Scientist: The target is Thoeris protein ThsB TIR-like domain-containing protein: MPSLKTYDLFISHAWLYGDDYDNLINLLDKASYFYYRNYSAPKEKPLAISNNAFDYQIKEAIDKKIKPVNCVIILGGMYAHRKWMKYELEAAKKLRKPIIIVAPRGQERMPIELQQYPVVRWNTDSIITAIRQLSR

The starting minibinder is: SKLREQDLKDFLKLFKKQFIKLYRKYKSGKISKEDFENQARMKFDILFDFLSEYSGIEFSDEFKNNFTNFILNYALEPFIEFLKQ

Structure prediction before any mutation:
Amino acid sequence: MPSLKTYDLFISHAWLYGDDYDNLINLLDKASYFYYRNYSAPKEKPLAISNNAFDYQIKEAIDKKIKPVNCVIILGGMYAHRKWMKYELEAAKKLRKPIIIVAPRGQERMPIELQQYPVVRWNTDSIITAIRQLSR
Amino acid sequence: SKLREQDLKDFLKLFKKQFIKLYRKYKSGKISKEDFENQARMKFDILFDFLSEYSGIEFSDEFKNNFTNFILNYALEPFIEFLKQ
């Protein structure tokens, strides 16, 4: 039974994943009866934080973005920005937000920080099912 | 888990591809210099994180910043040509 709920999502940007973020957005946009709002920063301006920002400023900016969401989606793989990913994971855990790892094709290996979380394959139905099941 | 030599090879191939792609967006005017430099710095952060995990060497923030600043301010074009090899 399709849900009419609108899901508030934070989708982590992995800078090395180039087009994977855009491809994930396209995949979600094309899904039938799936409605969401994207609380993530644009890819071109990941967070409005200067290059010399202190760690607490980075964490505070991430906390603010994650606070209103139903679910946190992290693009997984060995090539993600680990410092930002750790802050995102920390915020999601502190704020009790479900965490979904989506593995781009060919990137099944995960850094230690992600190994404890369920990994969803790169597949529309799988990703949406996980979002609906975990975002109660 | 411990990184294998193949993981380094795959990472460097991806890093090269994605950095050159970013540079092309900048040169074509699709993104500003500031946007390019912010994204490039993020990619260098990922590079150093990966190299640290692979090698066991911890790079100081000073060294990483100096390397990144040198490439972006003085050696960008040579660096791009190096990556294309």

Colleague: All structures and changes in binding here are computed predictions, not measurements.

Scientist: Is N38F, in the binder's second helix, an upgrade?

Colleague: No, more of a predicted sidegrade. Asn38 has no steady partner, while phenylalanine rests against the target's Trp15, Pro46, Phe54 and Ile58. The added contact brings no clear benefit, so the parent sequence, meaning the best design so far, stays unchanged.

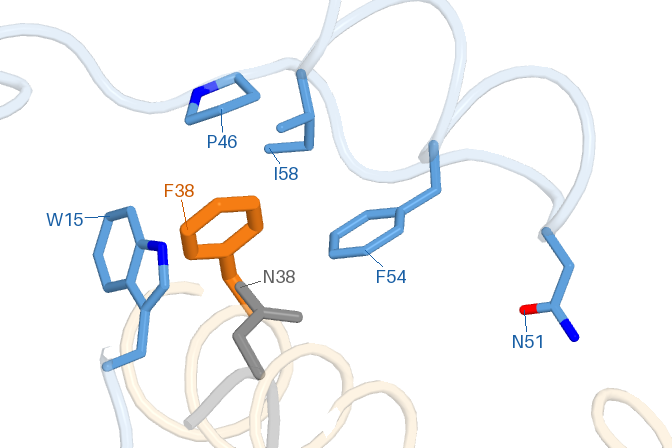
N38F, with the old side chain gray, the new one orange, and target residues including Trp15, Pro46 and Phe54 blue. Each close-up shows one of several predicted models, with close polar atoms joined by dashes; the text counts only contacts that most of the models share.

Scientist: What's the verdict on K43F, in the same helix?

Colleague: Favourable: predicted binding improves greatly. The binder's Lys43 hydrogen-bonds to the backbone of target Trp15, whereas phenylalanine packs against both Trp15 and its neighbour Leu16. That nonpolar patch probably suits a ring better than a charge. K43F joins the parent sequence.

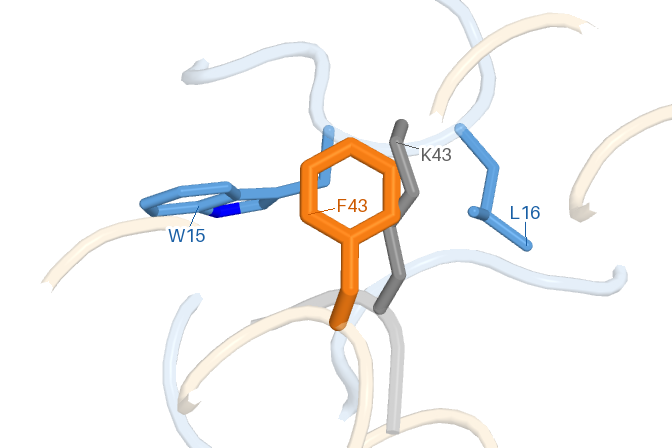
K43F beside target Trp15 and Leu16.

Scientist: If L3Y and D49E were made, would binding suffer?

Colleague: No, it is predicted to improve, and both carry forward. In the binder's opening loop, Leu3 only grazes target Met78, while tyrosine lies against target Tyr79. In the second helix, Asp49 has no steady contact, but the longer glutamate reaches target His81 and Arg82 and hydrogen-bonds to the target backbone at Arg82 and Lys83. Either substitution, or both, could supply the gain.

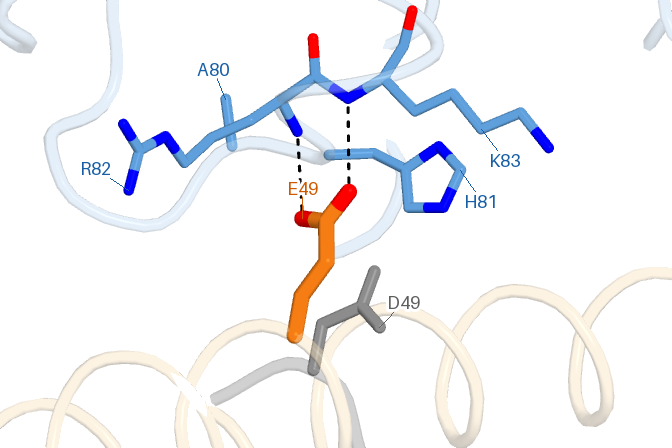
D49E with target Ala80, His81, Arg82 and Lys83.

Scientist: Could F11W and K21L, in the first helix, cost the binder some grip?

Colleague: Yes, the modelled grip loosens, so neither stays. Tryptophan meets target Leu16 and Tyr79 just as Phe11 does, while leucine gives up Lys21's salt bridge to target Asp19. The binder's Phe50 also loses contact with target Tyr79. The bulkier ring or the missing charge pair could be responsible.

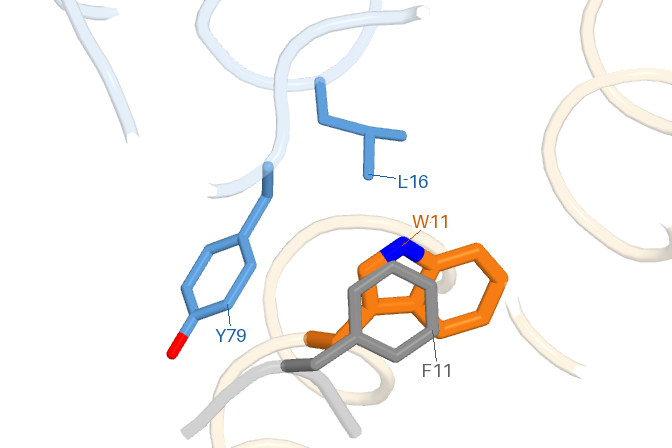
F11W beside target Leu16 and Tyr79.

Scientist: Hypothetically, would M42F make this design worse at binding or better?

Colleague: Neither, by prediction. Met42, in the binder's second helix, leans on target Trp15, and phenylalanine extends that contact to target Ile49 and Trp84. The site seems to accept either hydrophobic side chain, and methionine stays.

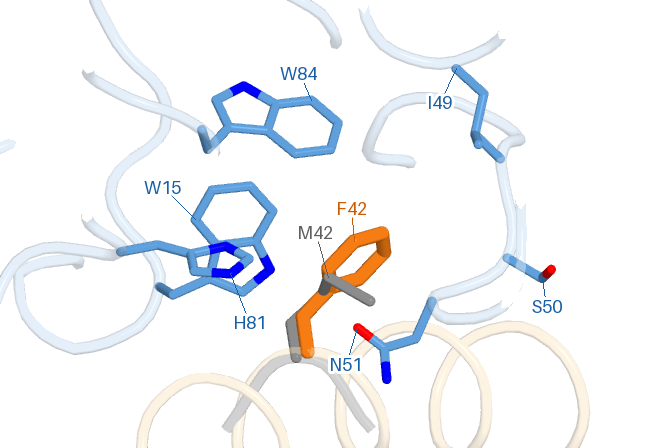
M42F among target residues including Trp15, Ile49 and Trp84.

Scientist: Would Q39R, a turn earlier in that helix, help or hurt the interaction?

Colleague: Neither, really, in the predictions. Glutamine rests on target Pro46, while arginine lies against target Lys43, bringing two positive charges together. The new packing may offset the repulsion. The parent sequence keeps Gln39.

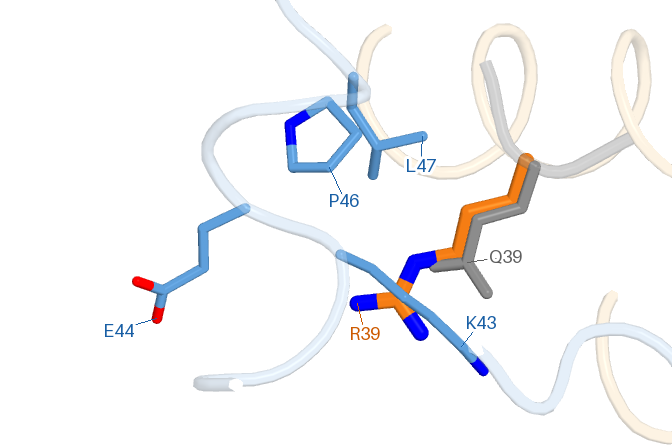
Q39R with target Lys43, Glu44, Pro46 and Leu47.

Scientist: Is N38L together with F43M an upgrade?

Colleague: No, a large predicted downgrade, and both are dropped. Binder position 38 goes from skimming target Ala48 to packing against target Pro46 and Phe54. Methionine, however, loses Phe43's hold on target Trp15 and Leu16, and the binder shifts position. Given the earlier gain from K43F, losing the ring is the likelier cause, though this design doesn't isolate it.

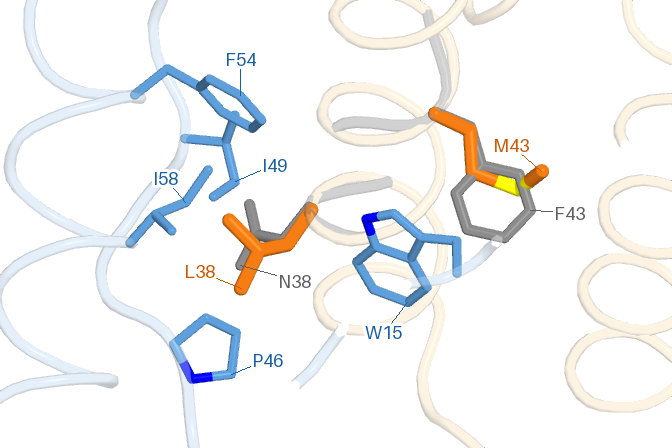
N38L and F43M near target Trp15, Pro46 and Phe54, with the old binder laid onto the new pose.

Scientist: What's the verdict on Y3F with N38H?

Colleague: Neutral. Predicted binding is about the same, so neither is adopted. Phenylalanine preserves binder Tyr3's packing against target Tyr79, hinting that the hydroxyl is dispensable here. Histidine turns binder Asn38's faint contact with target Ala48 into packing and hydrogen-bonds to the backbone of target Leu47.

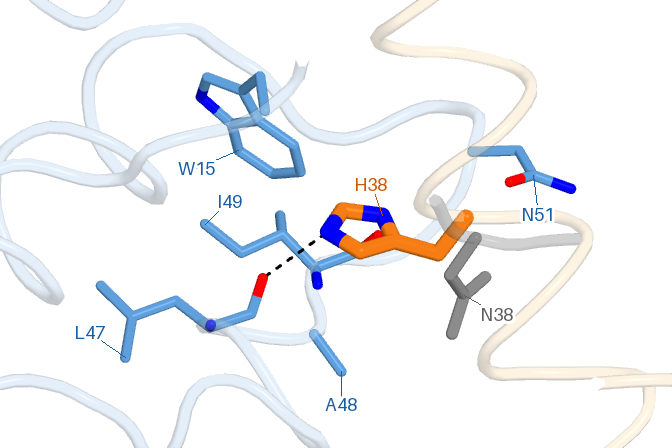
N38H near target residues including Leu47 and Ala48.

Scientist: If F15M were made in the first helix, would binding suffer?

Colleague: Yes, predicted binding suffers badly. Both side chains merely brush target Leu16, so the contacts don't explain it. Phe15 might support the binder's own fold, and it stays.

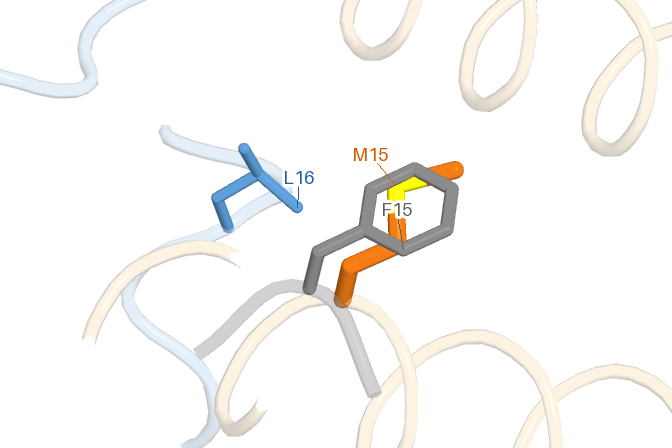
F15M beside target Leu16.

Scientist: Could F50W, in the second helix, cost the binder some grip?

Colleague: Yes, the grip is expected to loosen, so Phe50 remains. Either ring meets target Tyr79, but with tryptophan the binder's Tyr3 and Asp7 stop packing there, and Asp7 hydrogen-bonds to it through the backbone instead. The larger ring may crowd a site that several binder residues share.

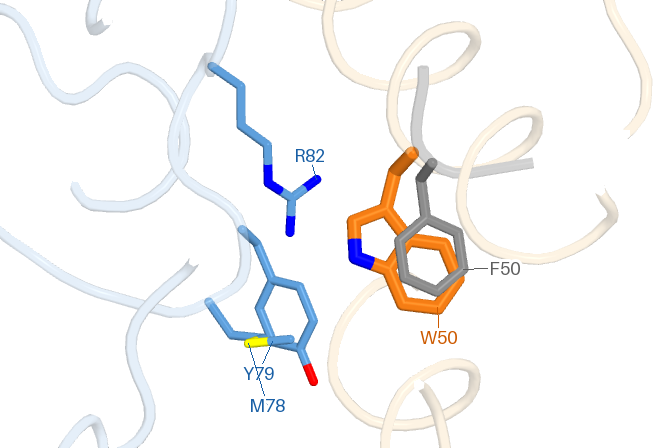
F50W with target Met78, Tyr79 and Arg82.

Scientist: Would K2E, in the opening loop, make binding worse or better?

Colleague: Better, as modelled. Lysine has no lasting contact, whereas glutamate forms a salt bridge with target Arg82, nestles against target Met78 and Ile112, and hydrogen-bonds to the latter's backbone. These gains apparently outweigh the nearby negative charge of target Glu113. K2E enters the parent sequence.

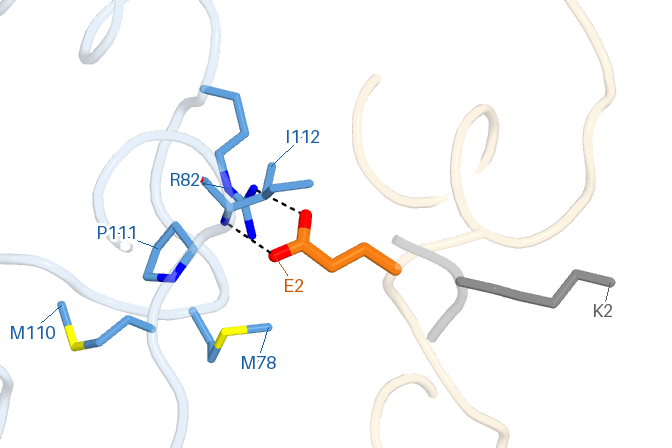
K2E among target residues including Met78, Arg82 and Ile112.

Scientist: Would D45E, in the second helix, help or hurt?

Colleague: Neither, according to the prediction. Aspartate already sits against target His81, and glutamate adds a hydrogen bond to it. Such a bond may gain little if it just replaces one to water. The binder keeps Asp45.

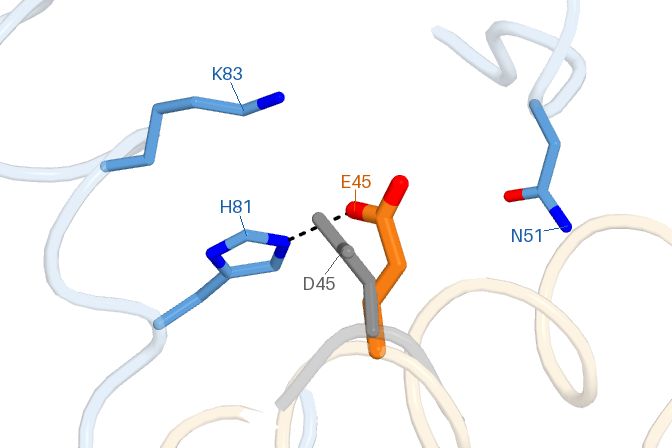
D45E with target Asn51, His81 and Lys83.

Scientist: Is D7Y plus D10F, in the first helix, an upgrade?

Colleague: No, a steep predicted downgrade, so both are discarded. The two aspartates lie against target Tyr79, and binder Asp7 also hydrogen-bonds to it and pairs with the charge of target Arg109. The new design can't be placed reliably on the target, so its contacts are unknown. Lost polar interactions or added bulk could be to blame.

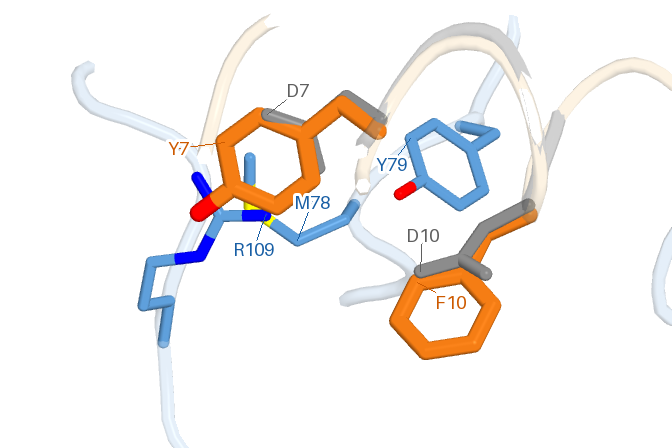
D7Y and D10F laid onto the earlier design's pose, near target Met78, Tyr79 and Arg109.

Scientist: What's the verdict on D35Y, in the second helix?

Colleague: Neutral, with computed binding essentially unchanged. Aspartate only skims target Glu44 and Lys45, and tyrosine hardly reaches that lysine. The position looks peripheral, and the parent sequence retains Asp35.

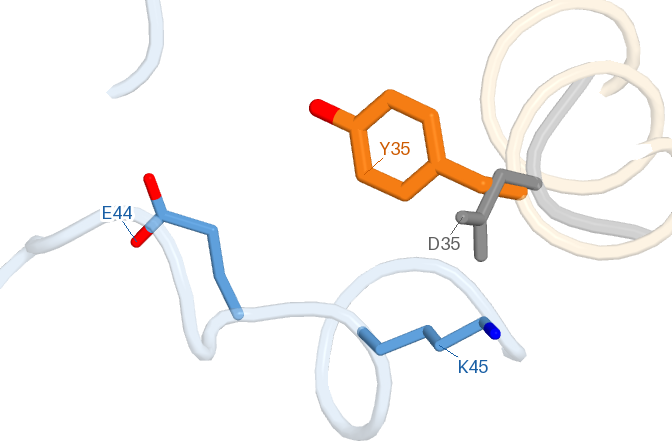
D35Y beside target Glu44 and Lys45.

Scientist: If R4F were made in the opening loop, would binding suffer?

Colleague: Yes, it is predicted to suffer. Binder Arg4 packs against target Arg109 despite their like charges. Phenylalanine scarcely meets that residue, and binder Glu2 loses its contact with target Met78. The packing may be worth more than the repulsion costs, so arginine stays.

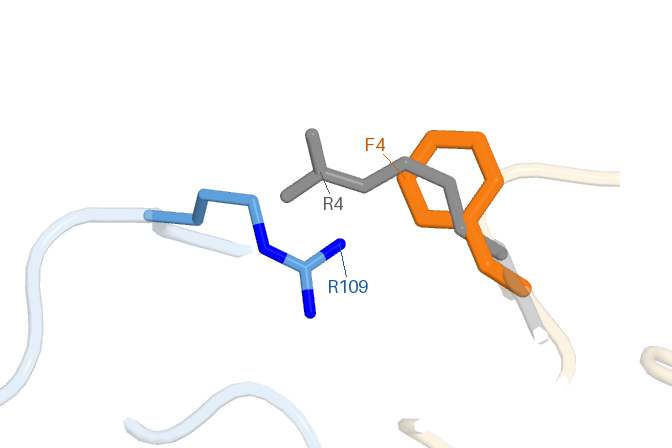
R4F beside target Arg109.

Scientist: Could K25D, in the first helix, cost some grip?

Colleague: No, the modelled grip stays as before. Binder Lys25 sits near the like charge of target Lys43. Aspartate removes that pairing but finds no steady partner, and binder Ile31 loses contact with target Glu44. With no net gain, the substitution is left out.

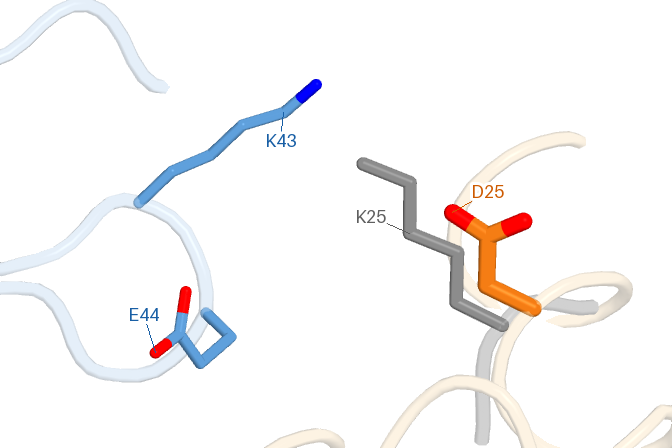
K25D near target Lys43 and Glu44.

Scientist: Hypothetically, would K17N with K25W, both in that helix, be worse or better?

Colleague: Far worse for predicted binding, and neither is kept. Tryptophan replaces the like-charge pairing with packing against target Trp15, Lys43 and Glu44. But asparagine forfeits binder Lys17's salt bridge to target Asp19, and binder Gln18 loses its hydrogen bond there too. Releasing that aspartate may be the cost, although the tryptophan could also be disruptive.

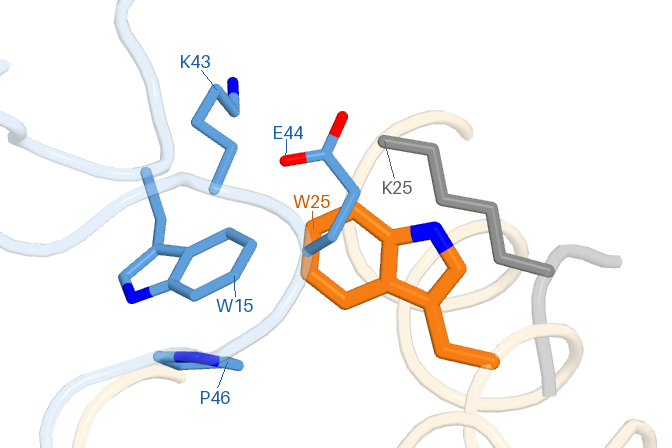
K25W with target Trp15, Lys43, Glu44 and Pro46.

Scientist: Would E2K with E49D help or hurt?

Colleague: Hurt, the prediction says, so both glutamates stay. Restoring the starting residues removes binder Glu2's contacts with target Met78, Arg82 and Ile112, and binder Glu49's with target His81 through Lys83. That agrees with the gain from K2E alone, but leaves Glu49's own share unresolved.

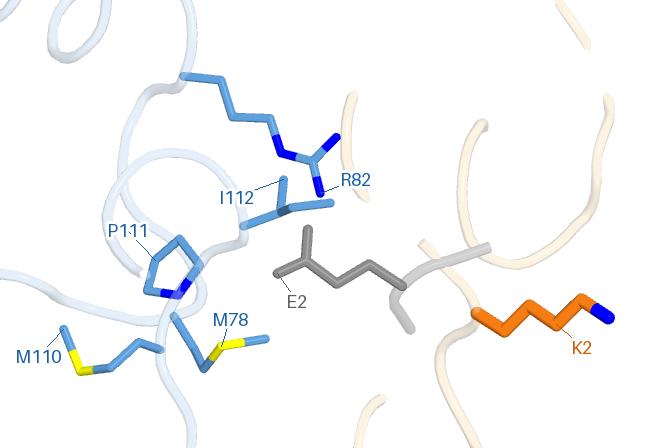
E2K among target residues including Met78, Arg82 and Ile112.

Scientist: Is M42F an upgrade on the current parent sequence?

Colleague: No, it is again a predicted sidegrade. Binder Met42 now touches target Trp15 and Trp84, and phenylalanine adds target Pro46 and Ile49. The broader contact still brings no advantage, so methionine remains.

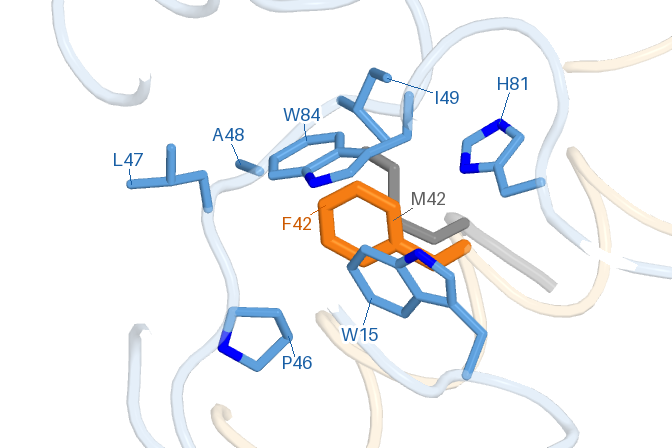
M42F among target residues including Trp15, Pro46, Ile49 and Trp84.

Scientist: Which design comes out best overall?

Colleague: The one carrying K2E, L3Y, K43F and D49E. It is predicted to bind far better than the start, with a confidently modelled interface. Its sequence is: SEYREQDLKDFLKLFKKQFIKLYRKYKSGKISKEDFENQARMFFDILFEFLSEYSGIEFSDEFKNNFTNFILNYALEPFIEFLKQ

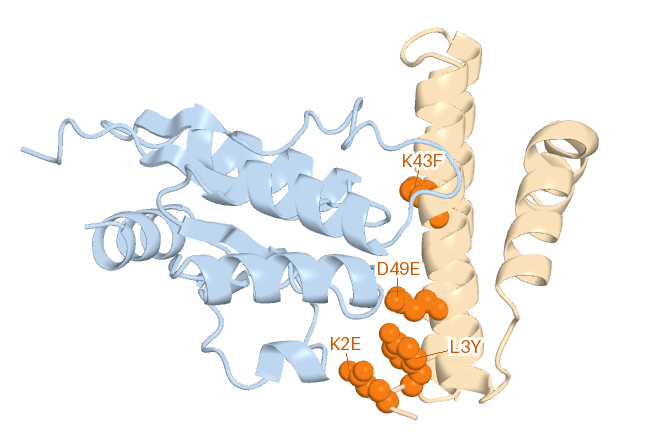
The final complex, with the target pale blue, the binder pale orange, and side chains that differ from the start as orange spheres.

Scientist: So what does this target want from a binder?

Colleague: The predictions favour hydrophobic cover for target Trp15 and Leu16, above all from phenylalanine at binder position 43. The binder's Phe11, Leu14 and Ile46 share that patch, as does position 42, where methionine or phenylalanine serves. Around target Tyr79, the favoured designs have an aromatic ring at binder position 3, aspartates at 7 and 10, and phenylalanines at 11 and 50.

They also favour glutamate at binder position 2, facing target Arg82, and less certainly at 49, where it reaches the target backbone. The binder's Lys17 and Lys21 pair with target Asp19 and look worth keeping, though neither is tested alone. Its Arg4 and Phe15 matter more than their contacts suggest.

The predictions argue against crowding target Tyr79 with larger rings or surrendering salt bridges. Substitutions at binder positions 35, 38, 39, 42 and 45 bring no expected gain, even when they add contacts.